Editing a minibinder against a Rhizobium MarR-type protein

The target was an HTH marR-type domain-containing protein from Rhizobium.

Target sequence: MDLQGSTAALADVNLRPVSMSVLCNVIEKPGATAAEICRVLDMQRSNIVSILADLEGQGLVLRETDETDQRIQRLYATKRGFDVTSNSFALLSAHEERLLVNLHPSERSELLRLLSLIWQR

Starting binder: PAEYFKELYELGSILILIVKNSDDDDDDEEKEEKLNFLIEFSDLAQAFYIFFSKSGGETVYNRFFN

The two are predicted to dock like this:
Amino acid sequence: MDLQGSTAALADVNLRPVSMSVLCNVIEKPGATAAEICRVLDMQRSNIVSILADLEGQGLVLRETDETDQRIQRLYATKRGFDVTSNSFALLSAHEERLLVNLHPSERSELLRLLSLIWQR
Amino acid sequence: PAEYFKELYELGSILILIVKNSDDDDDDEEKEEKLNFLIEFSDLAQAFYIFFSKSGGETVYNRFFN
């Protein structure tokens, strides 16, 4: 697999926010179960089934049966899963810079402070 | 790091409302391009906010920010 092929494949992947959060959780805890991820994300189990099927279908996550309990399925991110996550962080950073390019750093800080007031933490 | 992503999500959310409610001379295509950019920005920020707020995210943070 050459570098151009990997880059093109990453450019074609778009994930909904919740799907990206699930992928990040698999990366955070290799070997996590679907039940564990649901607990972390306050997600209903019916919702995670389709998300995991999508991530597996795109080659971002894989399942392995637990060595000690054959009813347990453990989740691991693939290399492509790591690459998509890295690209997503890079894309967010690029979007932030493009959005804020004409603002001085002090103006960016002031904007974030004003947003805090609007949302009334 | 969850706070940073929350701030980005809040920025994107308010800017979407501003663009949707703007009374300007932009054509529908230009307005759509602005909204698509802001939606993508907000979706990414939301995804990372959800993850870091619920999980702490130390492993992911160290891997992709260091």

All structures here were modelled, and every effect on binding was predicted from those models rather than measured.

Trial 1. We began with Glu10→Ile in the binder's first helix, where the glutamate lay against target Trp119 and formed a salt bridge with Arg121. Predicted binding was stronger than that of the starting binder, so this became the parent sequence. The isoleucine only grazed target Leu115 and Trp119, while binder Glu7 and Phe64 gained contacts. A nonpolar side chain may suit this greasy patch better than a charge.

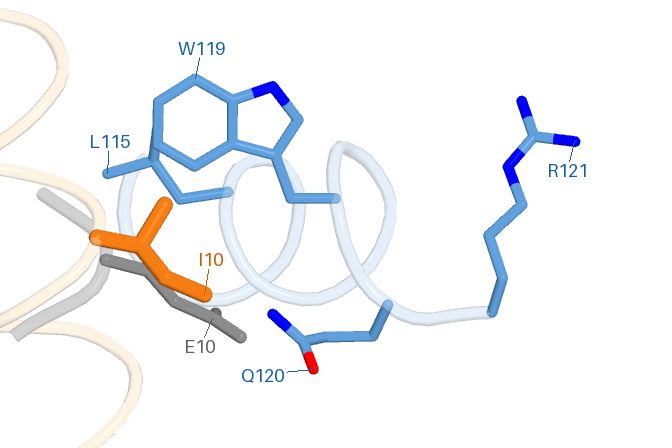
Glu10→Ile near target Leu115, Trp119 and Arg121, with the old side chain gray, the new one orange and target residues blue. Each close-up shows one of several predicted models, with close polar atoms joined by dashes; the text counts only contacts that most of the models share.

Trial 2. Gly57→Ser changed a binder loop residue that just brushed target Glu28. Predicted affinity fell, and the edit was dropped. The serine hydrogen-bonded to Glu28, but binder Glu58 lost its backbone hydrogen bond to that same residue. The loop may need glycine's flexibility.

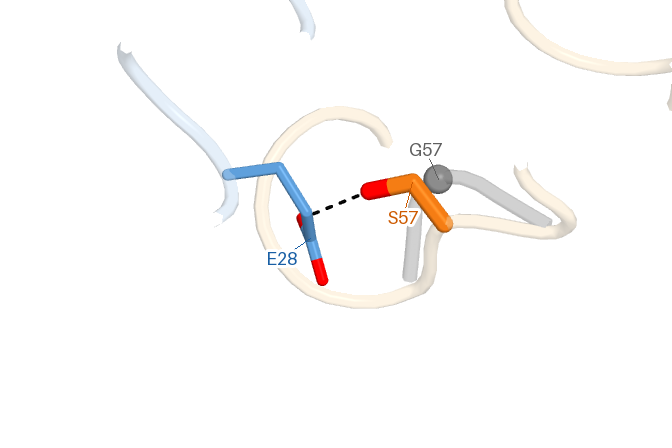
Gly57→Ser beside target Glu28.

Trial 3. Phe37→Met, in the second helix, replaced a ring resting against target His95, Arg98 and Leu99. The binder was now expected to bind more readily, and the edit was kept. Methionine retained His95 and Leu99 and let go of Arg98. Its flexible chain perhaps fitted this surface more comfortably.

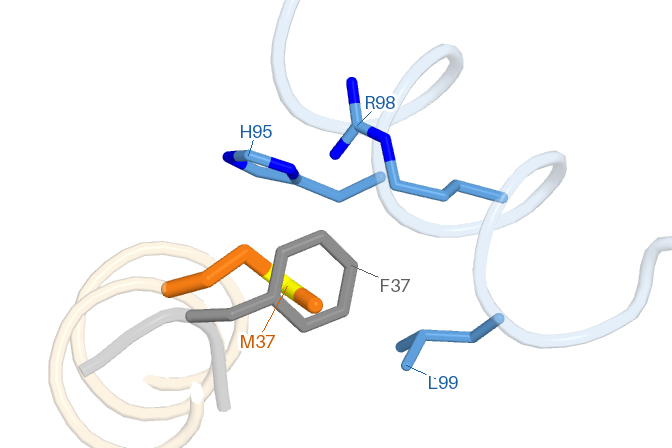
Phe37→Met with target His95, Arg98 and Leu99.

Trial 4. Next came Leu44→Ile, where the leucine nestled against target Ser88, Leu91 and Leu92. Modelled binding was on par with that of the parent sequence, which we retained. Isoleucine reached the same residues, although binder Phe5, Phe48 and Phe52 shed some contacts. The site apparently tolerated another aliphatic side chain of equal size.

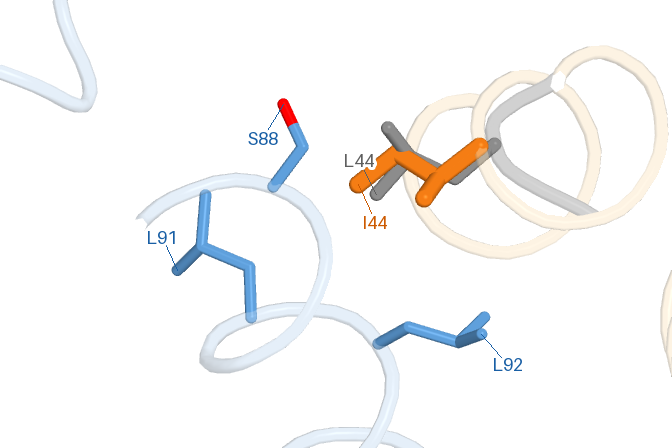
Leu44→Ile with target Ser88, Leu91 and Leu92.

Trial 5. Thr59→Arg/Phe65→Tyr altered the third helix. Thr59 touched target Glu28 and hydrogen-bonded to it through the backbone, while Phe65 met target Phe89. Predicted affinity stayed where it was, and neither edit was kept. The original contacts survived, and arginine added a hydrogen bond to the Glu28 backbone. Binder Phe5 lost Phe89, so small gains and losses may have cancelled.

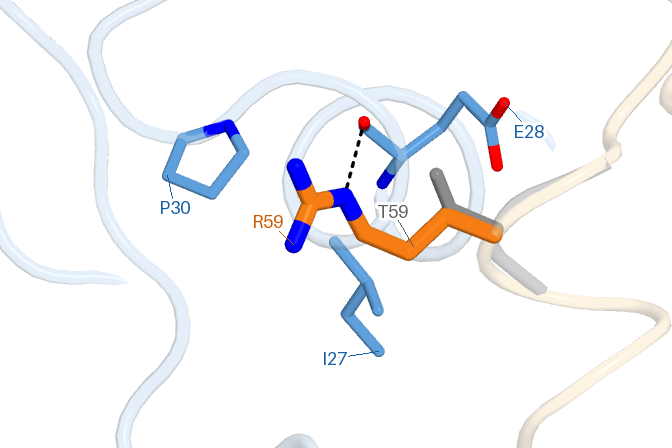
Thr59→Arg near target Ile27, Glu28 and Pro30.

Trial 6. In Lys6→Arg/Phe64→Leu, the lysine had no lasting target contact, whereas the phenylalanine spanned target Ile27, Phe82, Thr85, Ser86 and Phe89. The binder was predicted to bind more readily, and both edits went forward. Arginine hydrogen-bonded to the backbone of target Ile118, and leucine kept only Thr85 and Phe89. The new bond may have anchored the first helix, but neither edit was tested alone.

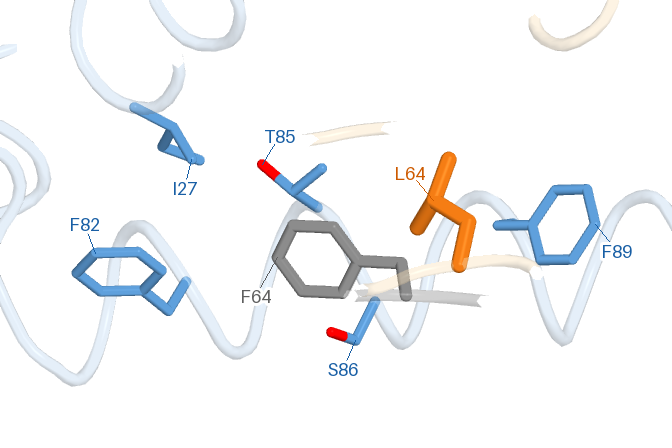
Phe64→Leu with target Ile27, Phe82, Thr85, Ser86 and Phe89.

Trial 7. Phe51→Leu/Leu64→Val shrank two side chains. Phe51 covered target Ser21, Cys24, Asn25 and Glu28, and Leu64 touched Thr85 and Phe89. Computed binding was far weaker than that of the parent sequence, and the pair was discarded. Leu51 reached only Cys24, Val64 shifted toward target Ile27, Phe82 and Ser86, and the second helix lost several contacts with target Pro17. Removing the broad ring probably hurt, though valine may share the blame.

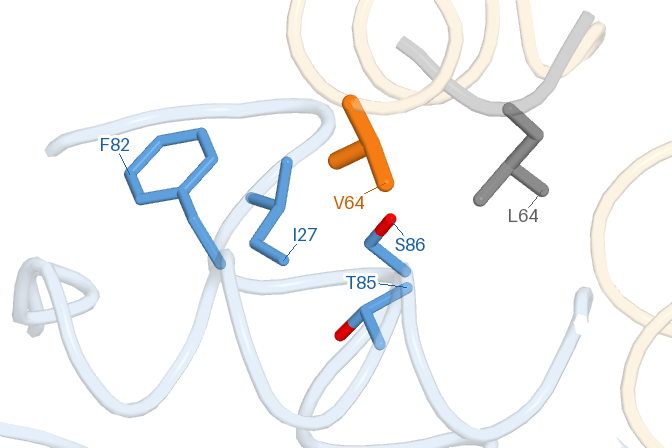
Leu64→Val with target Ile27, Phe82, Thr85 and Ser86, the old binder laid onto the new pose.

Trial 8. With Ala47→Gly/Glu58→Pro, we replaced an alanine touching target Pro17 and Met20, and a glutamate whose backbone hydrogen-bonded to target Glu28. Predicted affinity rose, and this became the parent sequence. Glycine only skimmed Pro17, Met20 and Ser21, while proline rested against Glu28. Glycine may have eased a tight fit, or proline may have steadied the start of the third helix; the contacts did not settle it.

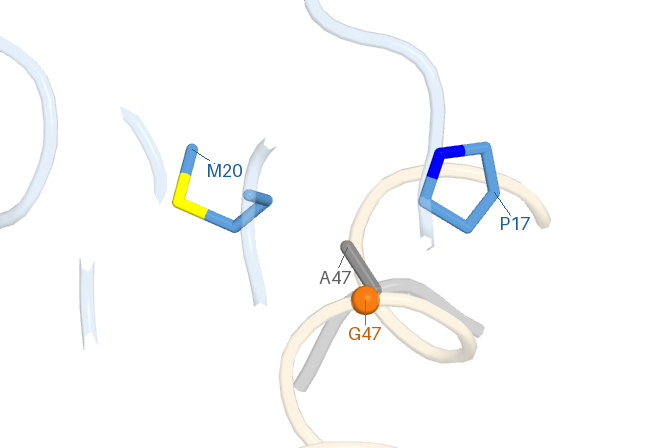
Ala47→Gly facing target Pro17 and Met20.

Trial 9. Glu3→Tyr/Leu44→His changed a glutamate hydrogen-bonded to target Gln120 and the leucine against target Ser88, Leu91 and Leu92. The binder was expected to bind far less readily, so we kept the parent sequence. The variant could not be placed reliably on the target. A polar ring among leucines was a plausible cause, although tyrosine's part remained unknown.

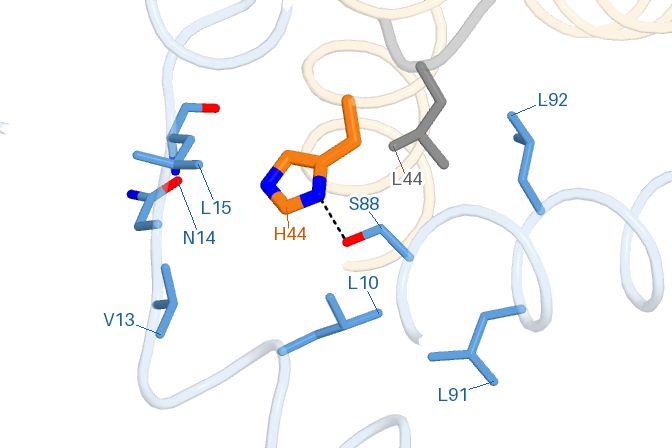
Leu44→His with target residues including Ser88, Leu91 and Leu92.

Trial 10. Arg63→Glu reversed the charge of a third-helix residue leaning on target Phe82. Predicted binding matched that of the parent sequence, and arginine stayed. Glutamate also touched Phe82, suggesting that this contact relied on the side chain's carbon atoms more than on its charge.

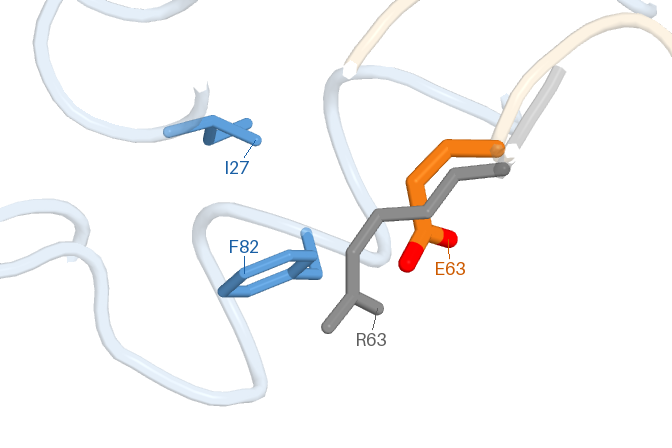
Arg63→Glu near target Ile27 and Phe82.

Trial 11. Ile14→Gly removed a first-helix side chain that only lightly touched target Leu115 and Ile118. Modelled affinity fell sharply, and the edit was rejected. No dependable binding pose emerged. Such light contacts hardly explained the loss; glycine may instead have loosened the helix or left a hole in the binder's own core.

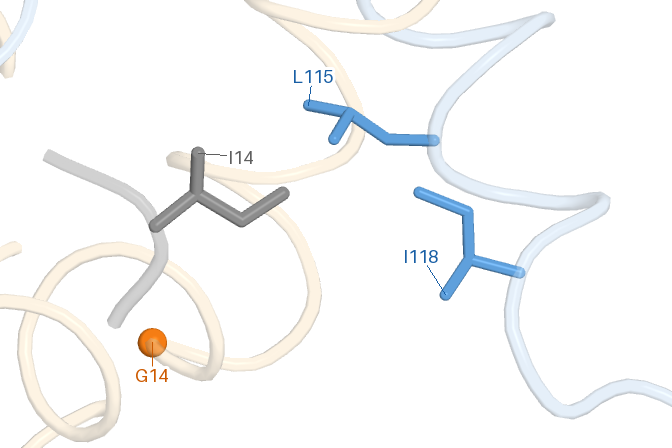
Ile14→Gly near target Leu115 and Ile118, the variant laid onto the earlier design's pose.

Trial 12. In Glu7→Ile/Val60→Asn, the glutamate lay along target Leu112, Leu115 and Ser116. The valine sat against target Cys24, Ile27 and Glu28, with a backbone hydrogen bond to the last. The binder was predicted to bind far less readily, and both edits were dropped. Its position on the target became uncertain. Burying a polar amide at valine's largely nonpolar site could be costly, but the edits were not separated.

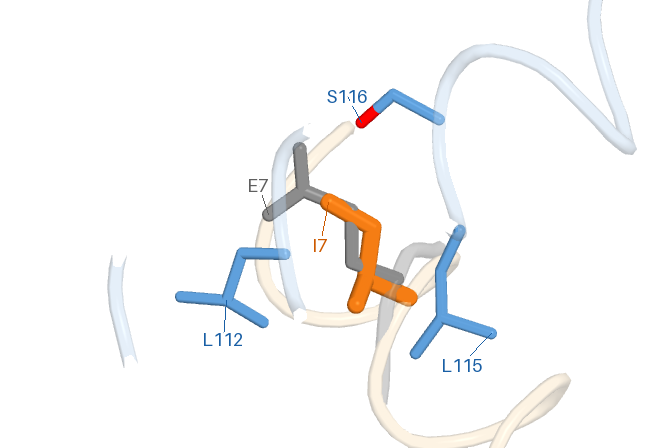
Glu7→Ile with target Leu112, Leu115 and Ser116.

Trial 13. Glu40→Met/Leu44→Phe changed neighbours on the second helix. Glu40 touched target Leu91 and hydrogen-bonded to His95, while Leu44 met Ser88, Leu91 and Leu92. Computed binding was much weaker than that of the parent sequence, which stood. Methionine made no lasting contact, and phenylalanine left both leucines for target Leu10 and Met20. Binder Arg6 also lost its bond to Ile118. An oversized ring, the missing His95 bond, or both may have displaced the binder.

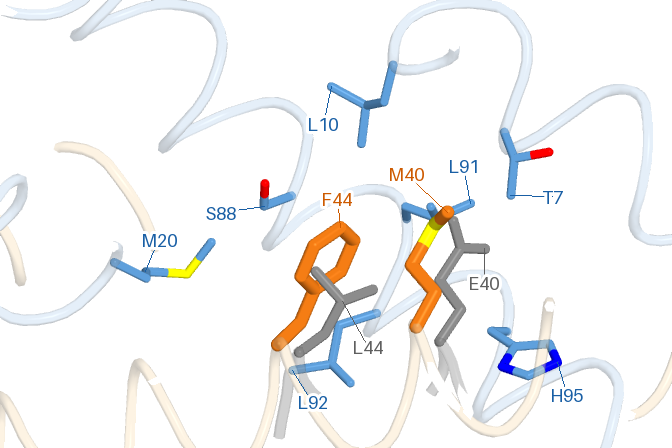
Glu40→Met/Leu44→Phe with target residues including Leu10, Met20, Ser88, Leu91 and His95.

Trial 14. Pro58→Asp replaced the proline resting on target Glu28. Predicted affinity held steady, and proline was retained. Aspartate restored a backbone hydrogen bond to Glu28, and binder Ser55 regained one to target Asn25. Proline thus seemed dispensable, with polar contacts perhaps making up for it.

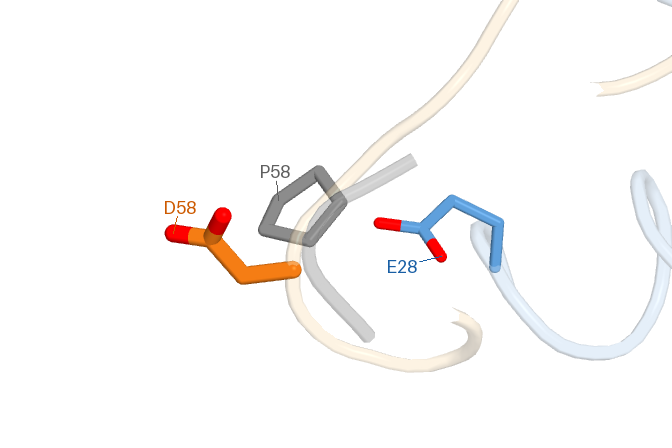
Pro58→Asp beside target Glu28.

Trial 15. Arg6→Lys/Glu40→Tyr changed the arginine bonded to the target's Ile118 backbone and the glutamate bonded to target His95. The binder was expected to bind less readily, and the pair was set aside. Both hydrogen bonds vanished. Lysine merely grazed target Trp119 and Gln120, and tyrosine brushed Val13, Asn14 and Leu91. Either lost bond could have contributed, as could weakened packing around target Leu99.

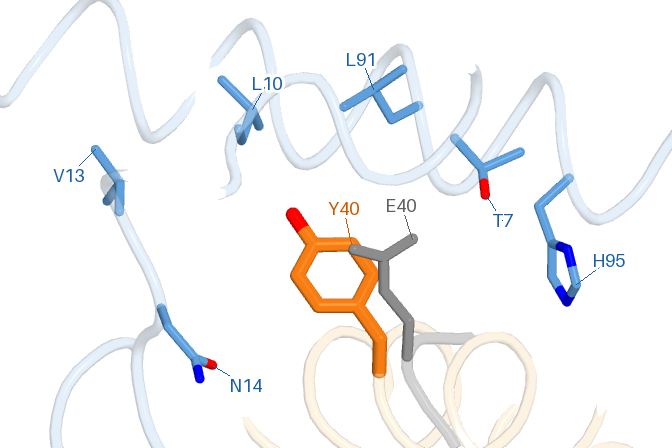
Glu40→Tyr with target residues including Val13, Asn14, Leu91 and His95.

Trial 16. Glu3→Gln neutralised the glutamate hydrogen-bonded to target Gln120. Modelled binding was level with that of the parent sequence, so the edit was not adopted. Glutamine lost that bond and only skimmed target Ser116, suggesting that this peripheral contact contributed little.

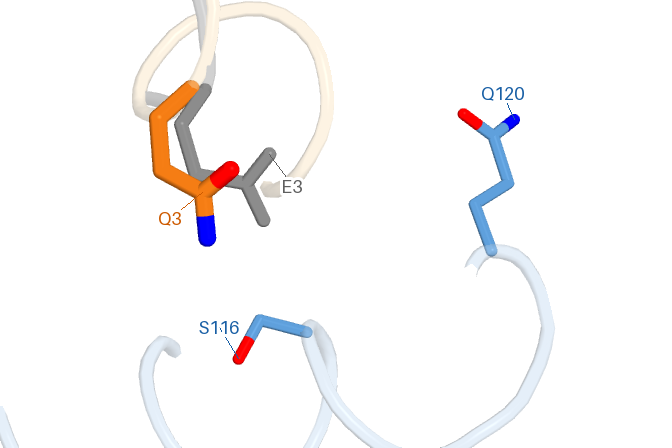
Glu3→Gln near target Ser116 and Gln120.

The best design overall came from trial 8 and carried Lys6→Arg/Glu10→Ile/Phe37→Met/Ala47→Gly/Glu58→Pro/Phe64→Leu. Its interface was modelled with confidence, and its predicted binding was far stronger than that of the starting binder.

Final binder: PAEYFRELYILGSILILIVKNSDDDDDDEEKEEKLNMLIEFSDLAQGFYIFFSKSGGPTVYNRLFN

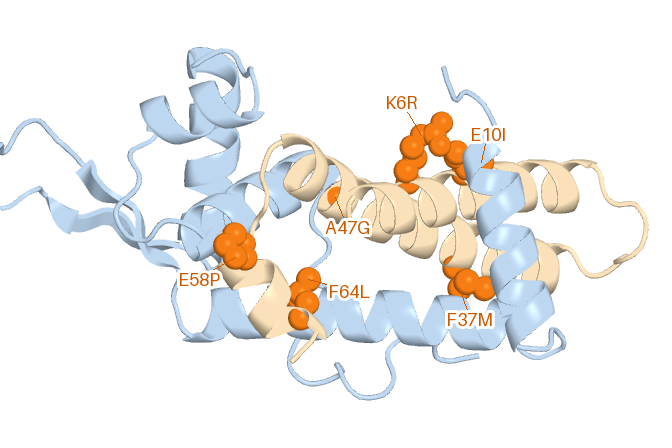
The whole final complex, with the target pale blue, the binder pale orange and side chains that differ from the start as orange spheres.

What did this target want? The predictions favored a broad nonpolar face. Binder Phe5, Leu8, Phe41 and Phe48, never edited, covered the stretch from target Ser88 to Leu99. Beside them, position 44 accepted leucine or isoleucine, and position 37 did better with methionine than phenylalanine. Isoleucine was preferred to glutamate at position 10, while Phe51 and Val60 covered the patch around target Cys24. Gly47, Pro58 and Leu64 belonged to the best design, though none was shown to help alone.

Among polar contacts, the predictions favored keeping Arg6 for the target's Ile118 backbone, Glu40 for target His95, and the third helix's backbone hydrogen bonds to target Glu28. Charge seemed to matter little at binder positions 3 and 63. The clearest edits to avoid were glycine at 14 and serine at 57. Rings at 44, a smaller side chain at 51 and a polar one at 60 also looked unfavorable, although each was tried only alongside another edit.